Client: The target is an MPN domain-containing protein from Thiomicrospira.

Target sequence: MEMTKNQVKILEQAKRIYERHAKAEKIPFTDPDKVMEFLKPRLASEEREHFEVMYLNQQHEFIEVKRLFSGTINEANVYPREIIKSALELNAAAMILAHNHPGGSVKPSDADIHLTDNIKRACSYLEIKVLDHIIVGFGGEASSLARLGKM

Starting binder: MKKKEKLEELRKLLKEAQKIEDPESLYEIVKELKKKDGLNNNSAGFIVIFALLDFIEEELEEALEKGNNKEALERAKKYIERLEEIIEKALKKE

The two are predicted to dock like this:
Amino acid sequence: MEMTKNQVKILEQAKRIYERHAKAEKIPFTDPDKVMEFLKPRLASEEREHFEVMYLNQQHEFIEVKRLFSGTINEANVYPREIIKSALELNAAAMILAHNHPGGSVKPSDADIHLTDNIKRACSYLEIKVLDHIIVGFGGEASSLARLGKM
Amino acid sequence: MKKKEKLEELRKLLKEAQKIEDPESLYEIVKELKKKDGLNNNSAGFIVIFALLDFIEEELEEALEKGNNKEALERAKKYIERLEEIIEKALKKE
């Protein structure tokens, strides 16, 4: 079922409220449940795959969230070089990766795990921490690679 | 070309880049360094090296457009020092 224009506006307003609140309150994103709460409105209703990165400062407080890639999420279509360039532009010290599975399980695939490991290793050269990778399902289920011990 | 040989080539070119005092010339050298990506592998070291080169290129381009050349040169040279350190780390892993 396709969302109405009014439903899209309400969702966008909710996303902006979450972003403003995160910046204003300087909330550390150390709790995966808080991270999922932030990311679900952005990803849970999406019919295509999107890859987003939440950039954080040294205290793990919110700087910015960017939707960097769309379409099938794999090593051919996710460019760690762009993720790292954005981290440099934002002077980020840490990040949280996210993407959605519109019709599938929130269980991480081998490709998700390998991609996460590759980004993590590259970021380590710059002492930038990749704290987690969140997978969001259609309808709001979510999993954390860190919580599953997969990163 | 082997990963070690490519890293050593990049290190050599970066040492030459440190001697450049003209920001426009440094910008052109950074663009030439980025062309070495065509010999790539997807190792973590190469990913970060070329991400940083992308960043330096954009910083120099913006500074040249604004005419803030001296500070841009000094910042770029600090990032080039960071690149040299990253290459040394990558060489130790090879």
């Amino acid at each position: 079922m396709e969302m109405t224009k009014n439903q899209v506006k309400i969702l966008e307003q909710a996303k902006r409220i979450y972003e403003r609140h995160a910046k204003a309150e300087k909330i550390p994103f150390t709790d995966p449940d808080k991270v999922m709460e932030f990311l679900k409105p952005r990803l849970a209703s999406e019919e295509r795959e999107h890859f987003e990165v939440m950039y954080l400062n040294q205290q793990h407080e919110f700087i910015e969230v960017k939707r960097l890639f769309s379409g099938t999420i794999n090593e051919a279509n996710v460019y760690p070089r762009e993720i790292i360039k954005s981290a440099l532009e934002l002077n980020a010290a840490a990040m949280i990766l996210a993407h959605n599975h519109p019709g599938g399980s929130v269980k991480p695939s081998d490709a998700d795990i390998h991609l996460t490991d590759n980004i993590k290793r590259a970021c380590s050269y710059l002492e930038i921490k990749v704290l987690d990778h969140i997978i969001v399902g259609f309808g709001g289920e979510a999993s954390s690679l860190a919580r599953l011990g997969k990163m | 070309m082997k990963k070690k040989e490519k890293l050593e080539e990049l290190r050599k070119l970066l040492k030459e880049a440190q001697k450049i005092e003209d920001p426009e010339s440094l910008y052109e050298i950074v663009k030439e360094l980025k062309k070495k990506d065509g010999l790539n592998n997807n190792s973590a070291g190469f990913i970060v090296i070329f991400a940083l080169l992308d960043f330096i290129e954009e910083e120099l381009e913006e500074a040249l457009e604004k005419g803030n050349n001296k500070e841009a040169l000094e910042r770029a040279k600090k990032y080039i020092e960071r690149l040299e350190e990253i290459i040394e780390k990558a060489l130790k892993k090879e």

Consultant: All structures and binding effects here are computed, not measured.

Client: What does M1S/L52K do to the binder?

Consultant: Met1 has no lasting target contact, while Leu52, on helix 3, rests against target Leu88. Predicted binding is weaker. Lys52 only grazes Leu88, and binder Arg82 loses its hydrogen bond to the target's Leu126 backbone. Ser1 makes no steady contact either, so the likelier cause is a charge replacing hydrophobic packing.

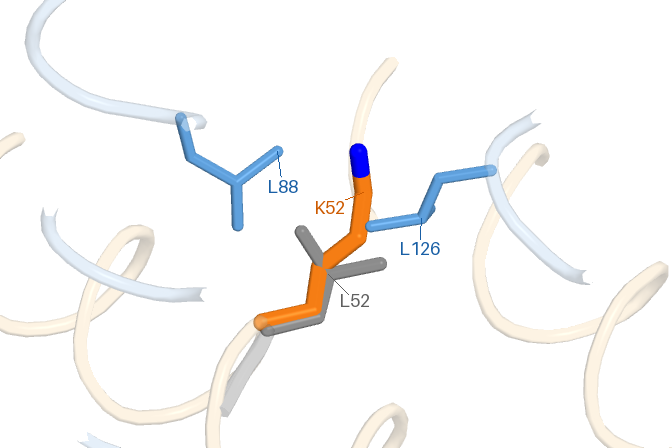
L52K near target Leu88 and Leu126, with the old side chain gray, the new one orange and target residues blue. Throughout, dashed lines are the polar contacts of just the one model drawn; the text follows the consensus of the predictions, so the two can differ.

Client: And K34R/D54A?

Consultant: Lys34, on helix 2, sits near the similarly charged target Arg81. Asp54, on helix 3, forms a salt bridge with that arginine and touches target Lys85. The predicted loss is large, with no reliable binding arrangement. Removing an acid beside two basic residues may be responsible, though the changes aren't separated.

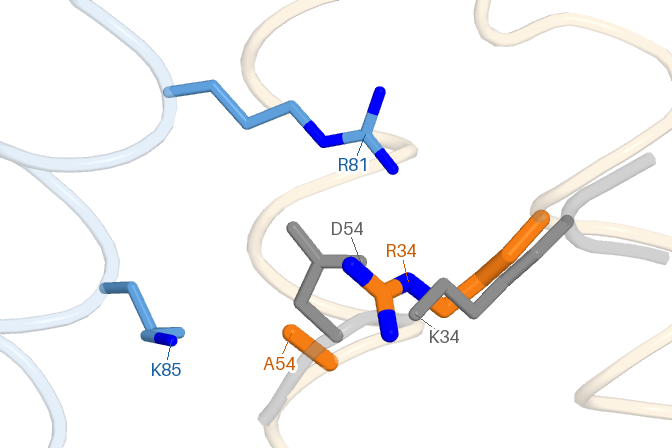
D54A and K34R near target Arg81 and Lys85, with the variant overlaid on the earlier pose.

Client: What about A44P/L52K?

Consultant: Ala44, early in helix 3, meets target Arg121 and Ala122, and Leu52 meets target Leu88. This ranks far worse, and its placement is uncertain. Lys52 is again suspect, leaving proline's own effect unclear.

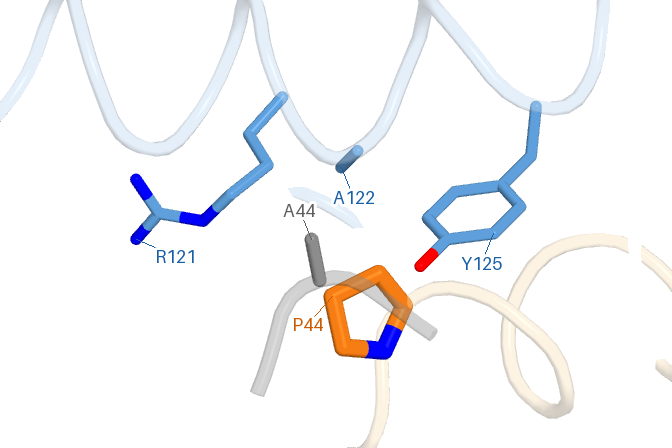
A44P beside target Arg121, Ala122 and Tyr125.

Client: How does A44P/V48A fare?

Consultant: Ala44 touches the same pair, and Val48, a turn along, lies against target Tyr125 and Leu126. It's a predicted gain and becomes the current lead. Pro44 adds contact with Tyr125, while Ala48 keeps both partners. Proline can suit a helix's first turn, and alanine may allow a closer fit, but neither earns the credit alone.

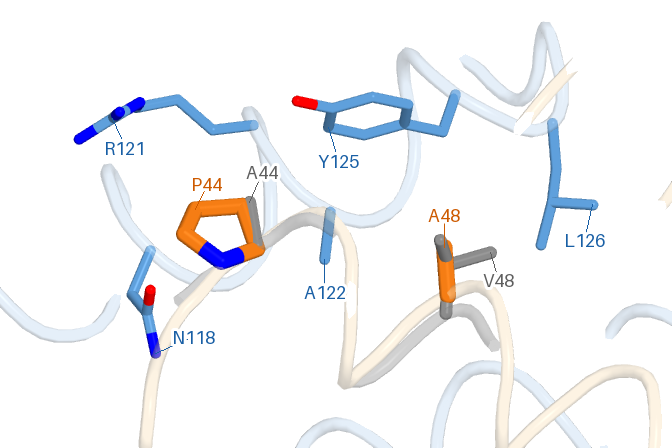
A44P and V48A with target Asn118, Arg121, Ala122, Tyr125 and Leu126.

Client: What happens with I47F/F55Q?

Consultant: Both are on helix 3, Ile47 against target Pro80 and Ala122, Phe55 against target Leu88 and Glu89. The design ranks worse than the current lead. Phe47 keeps those partners, Gln55 trades Glu89 for target Lys85, and binder Pro44 loses Tyr125. Extra bulk at 47 or poorer hydrophobic cover at 55 could explain it.

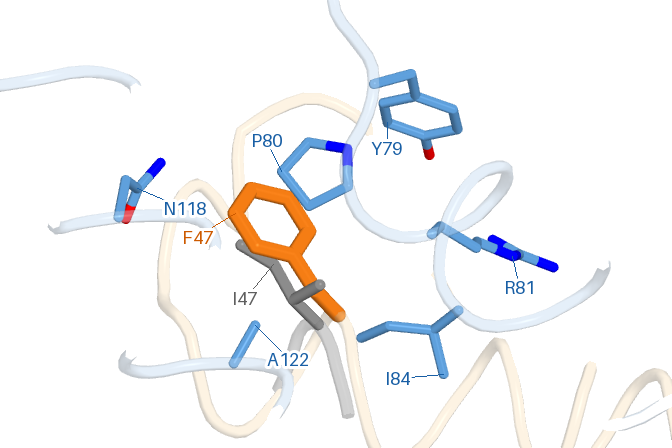
I47F among target Tyr79, Pro80, Arg81, Ile84, Asn118 and Ala122.

Client: And E58I/A90I?

Consultant: Glu58, on helix 3, pairs with target Lys85 but lies near the acidic target Glu89. Ala90, on helix 4, touches target Tyr125. The changes are predicted to be tolerated, ranking about level, and aren't kept. The isoleucines still touch Lys85 and Tyr125 respectively. Losing the salt bridge may be offset by losing the repulsion.

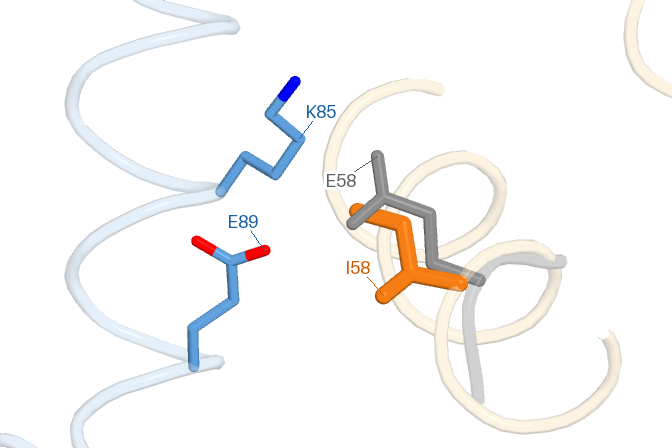
E58I beside target Lys85 and Glu89.

Client: What comes of P44K/L52I?

Consultant: Pro44 nestles against target Arg121, Ala122 and Tyr125, and Leu52 against target Leu88. Predicted binding is much weaker. Lys44 keeps those contacts and adds a hydrogen bond to target Asn118, while Ile52 switches to target Leu126. Placing a positive charge near Arg121, or uncovering Leu88, may outweigh the new bond.

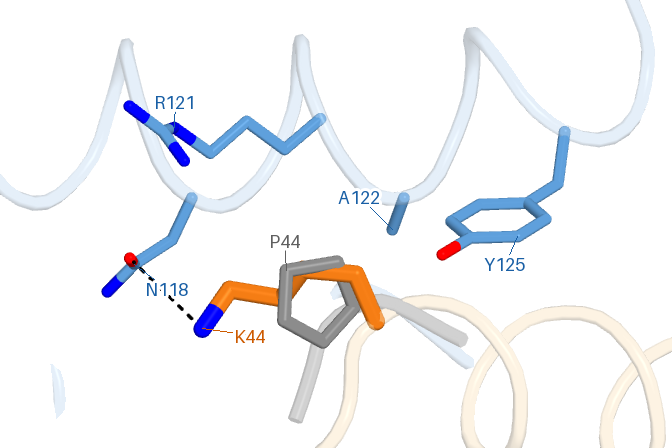
P44K with target Asn118, Arg121, Ala122 and Tyr125.

Client: How about A51Q/A90E?

Consultant: Ala51, midway along helix 3, faces target Arg81 and Ile84, and Ala90 faces target Tyr125. The pair is predicted to be very damaging, leaving no dependable pose. Glutamine may crowd a tight spot, or glutamate may sit poorly against the aromatic ring.

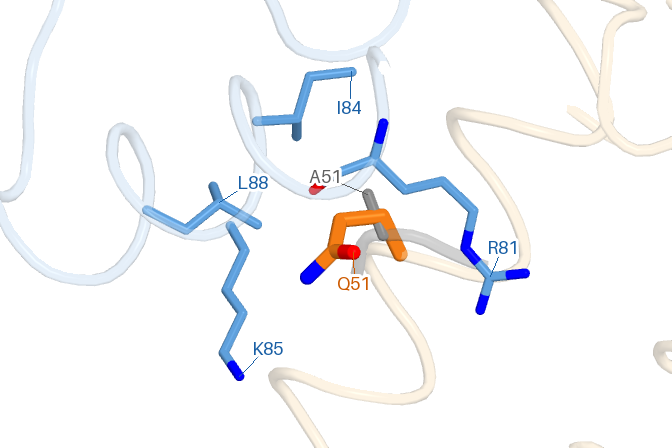
A51Q near target Arg81, Ile84, Lys85 and Leu88.

Client: And A48R/E94N?

Consultant: Ala48 touches target Tyr125 and Leu126, while the terminal Glu94 has no regular partner. This ranks far worse, and the binder can't be placed confidently. A long, charged arginine in that hydrophobic patch is the more plausible cause.

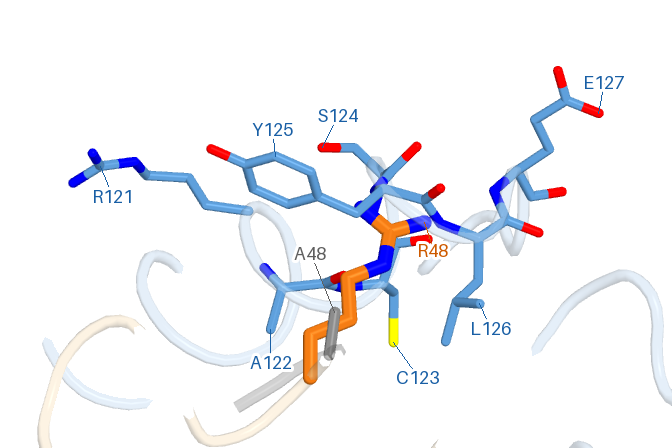
A48R beside target Arg121 through Glu127, with the variant overlaid on the earlier pose.

Client: What does I86R/K93Y do?

Consultant: On helix 4, Ile86 covers target Tyr125 and Leu126, and Lys93 also touches Tyr125. There's a large predicted loss. Arg86 retains only Leu126, Tyr93 has no stable contact, and binder Lys89 also leaves Tyr125. Binder Asp37 loses its salt bridge to target Arg81. Stripping the packing from Tyr125 is probably costly.

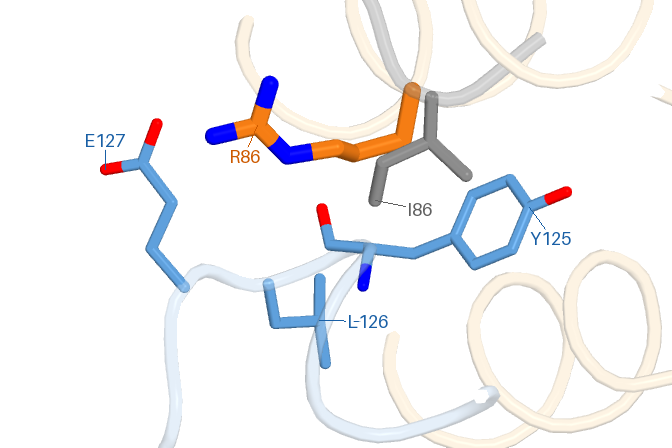
I86R near target Tyr125, Leu126 and Glu127.

Client: And L52F/I86R?

Consultant: Leu52 touches target Leu88, and Ile86 the target's Tyr125 and Leu126. Predicted binding is far weaker. The binder shifts, with Phe52 reaching target Ile84, Leu88, Leu126 and Ile128, while Arg86 merely brushes the surface. Both designs with Arg86 suggest it suits this patch poorly, although neither isolates it.

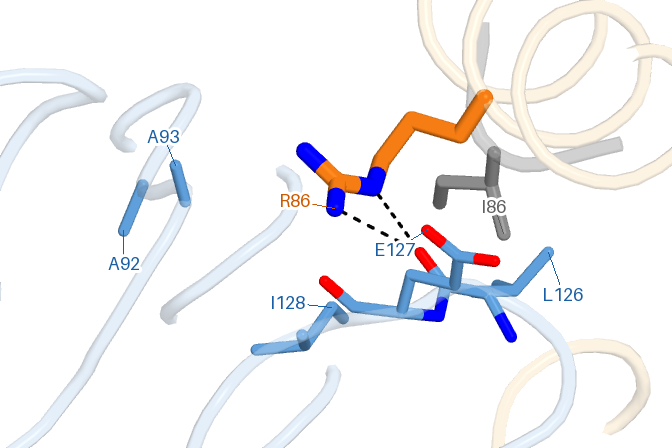
I86R near target Ala92, Ala93, Leu126, Glu127 and Ile128, with the old binder overlaid on the new pose.

Client: What about D54N/R82L?

Consultant: Asp54 pairs with target Arg81, and Arg82, on helix 4, hydrogen-bonds to the target's Leu126 backbone. The design ranks much worse. Asn54 loses its salt bridge, as does binder Asp37, and Leu82 touches Leu126 but cannot make the side-chain hydrogen bond. Alongside D54A, this suggests that charge matters at 54, though Arg82 may matter too.

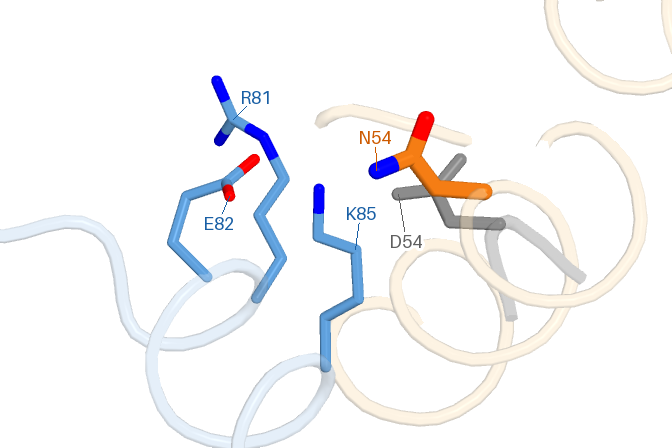
D54N beside target Arg81, Glu82 and Lys85.

Client: How does E58D/I86V compare?

Consultant: Glu58 forms a salt bridge with target Lys85, and Ile86 rests on target Tyr125 and Leu126. Predicted binding is stronger, making this the current lead. Asp58 keeps the bridge, Val86 keeps both partners, and binder Lys89 gains a hydrogen bond to the Tyr125 backbone. Shorter side chains of the same character may let the helices settle closer, though either change could be responsible.

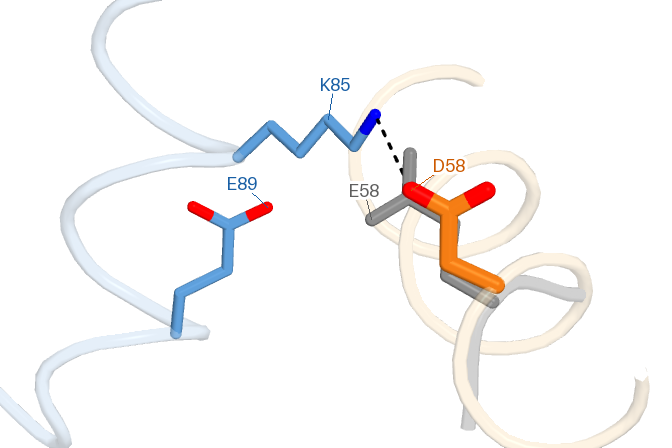
E58D with target Lys85 and Glu89.

Client: What happens with A51F/K89F?

Consultant: Ala51 faces target Arg81 and Ile84. Lys89, on helix 4, has that bond to target Tyr125 and a salt bridge to target Glu127. The predicted loss is large. Phe51 touches more residues, but the binder moves, losing its Asp37 bridge to Arg81 and its Leu52 contact with target Leu88. Phe89 still meets Tyr125, without either polar link. The ring at 51 may force the shift.

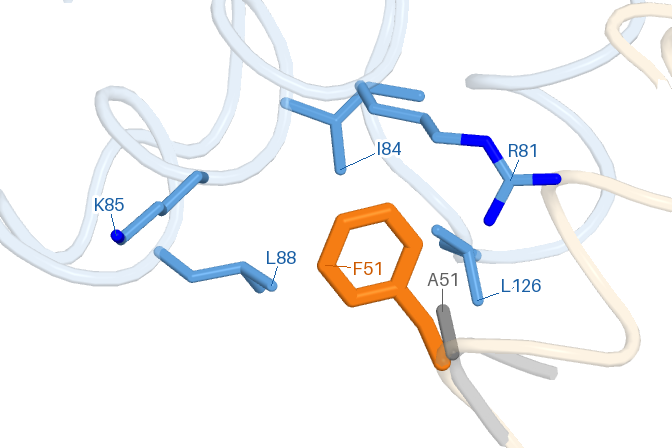
A51F among target Arg81, Ile84, Lys85, Leu88 and Leu126, with the old binder overlaid on the new pose.

Client: And A51G/E62R?

Consultant: Ala51 contacts target Arg81 and Ile84, while Glu62, farther along helix 3, has no steady partner. Predicted binding is essentially unchanged, so the current lead stays. Gly51 only skims the target, and Arg62 finds no lasting contact. Smallness seems to matter more than packing at 51.

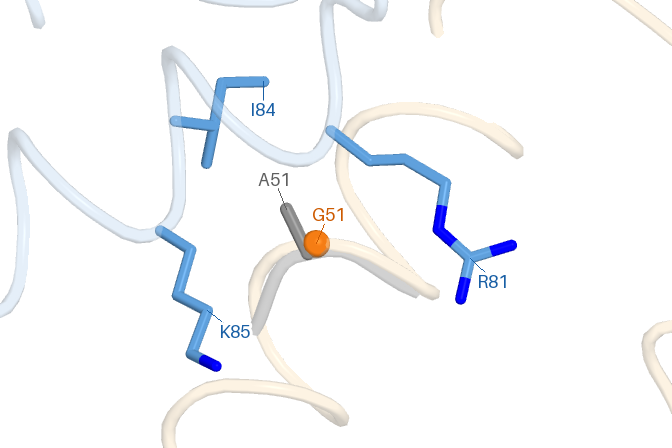
A51G near target Arg81, Ile84 and Lys85.

Client: What about L52F/F55K?

Consultant: Both old residues cover target Leu88, and Phe55 also touches target Glu89. The combination is predicted to be highly damaging. Lys55 forms a salt bridge with Glu89 but leaves Leu88. Phe52 adds target Leu126, while binder Ala48 loses both its partners. The new bridge apparently can't make up for disturbed hydrophobic packing.

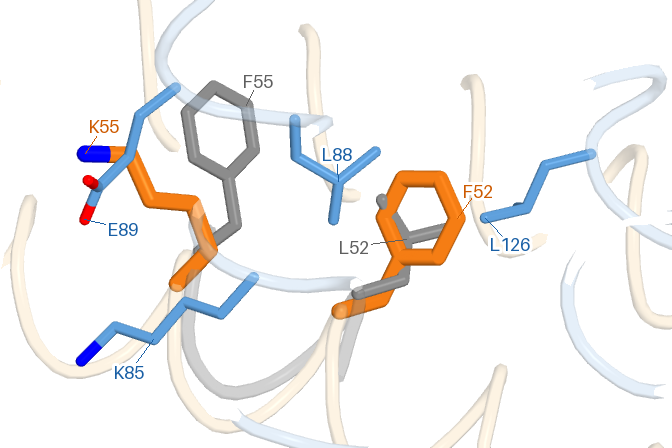
F55K and L52F with target Lys85, Leu88, Glu89 and Leu126.

Client: Which design is best overall?

Consultant: The one carrying A44P/V48A/E58D/I86V. It ranks far better than the start, with a confidently predicted interface.

Final binder: MKKKEKLEELRKLLKEAQKIEDPESLYEIVKELKKKDGLNNNSPGFIAIFALLDFIEDELEEALEKGNNKEALERAKKYIERLEEVIEKALKKE

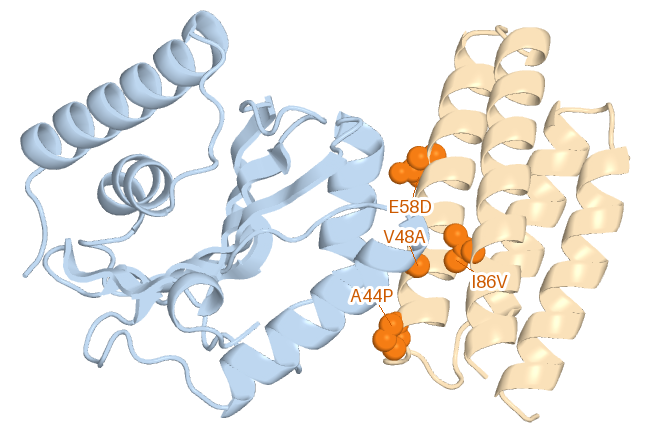
The final complex, with the target pale blue, the binder pale orange and changed side chains as orange spheres.

Client: So what does this target want from a binder?

Consultant: The predictions favor compact, nonpolar side chains around the target's Ala122, Tyr125 and Leu126, supplied by binder Pro44, Ile47, Ala48 and Val86. They favor alanine or glycine at binder position 51, and Leu52 and Phe55 over target Leu88.

Around that core, they favor binder Asp37 and Asp54 facing target Arg81, with Arg82 and Lys89 bonding to the target backbone at Leu126 and Tyr125. Binder Asp58 pairs with target Lys85, though that bridge appears dispensable.

They disfavor arginine at binder positions 48 and 86, bulk at 51, replacing Leu52 or Phe55, and neutralizing Asp54. Because the changes come in pairs, these single-position preferences remain inferences.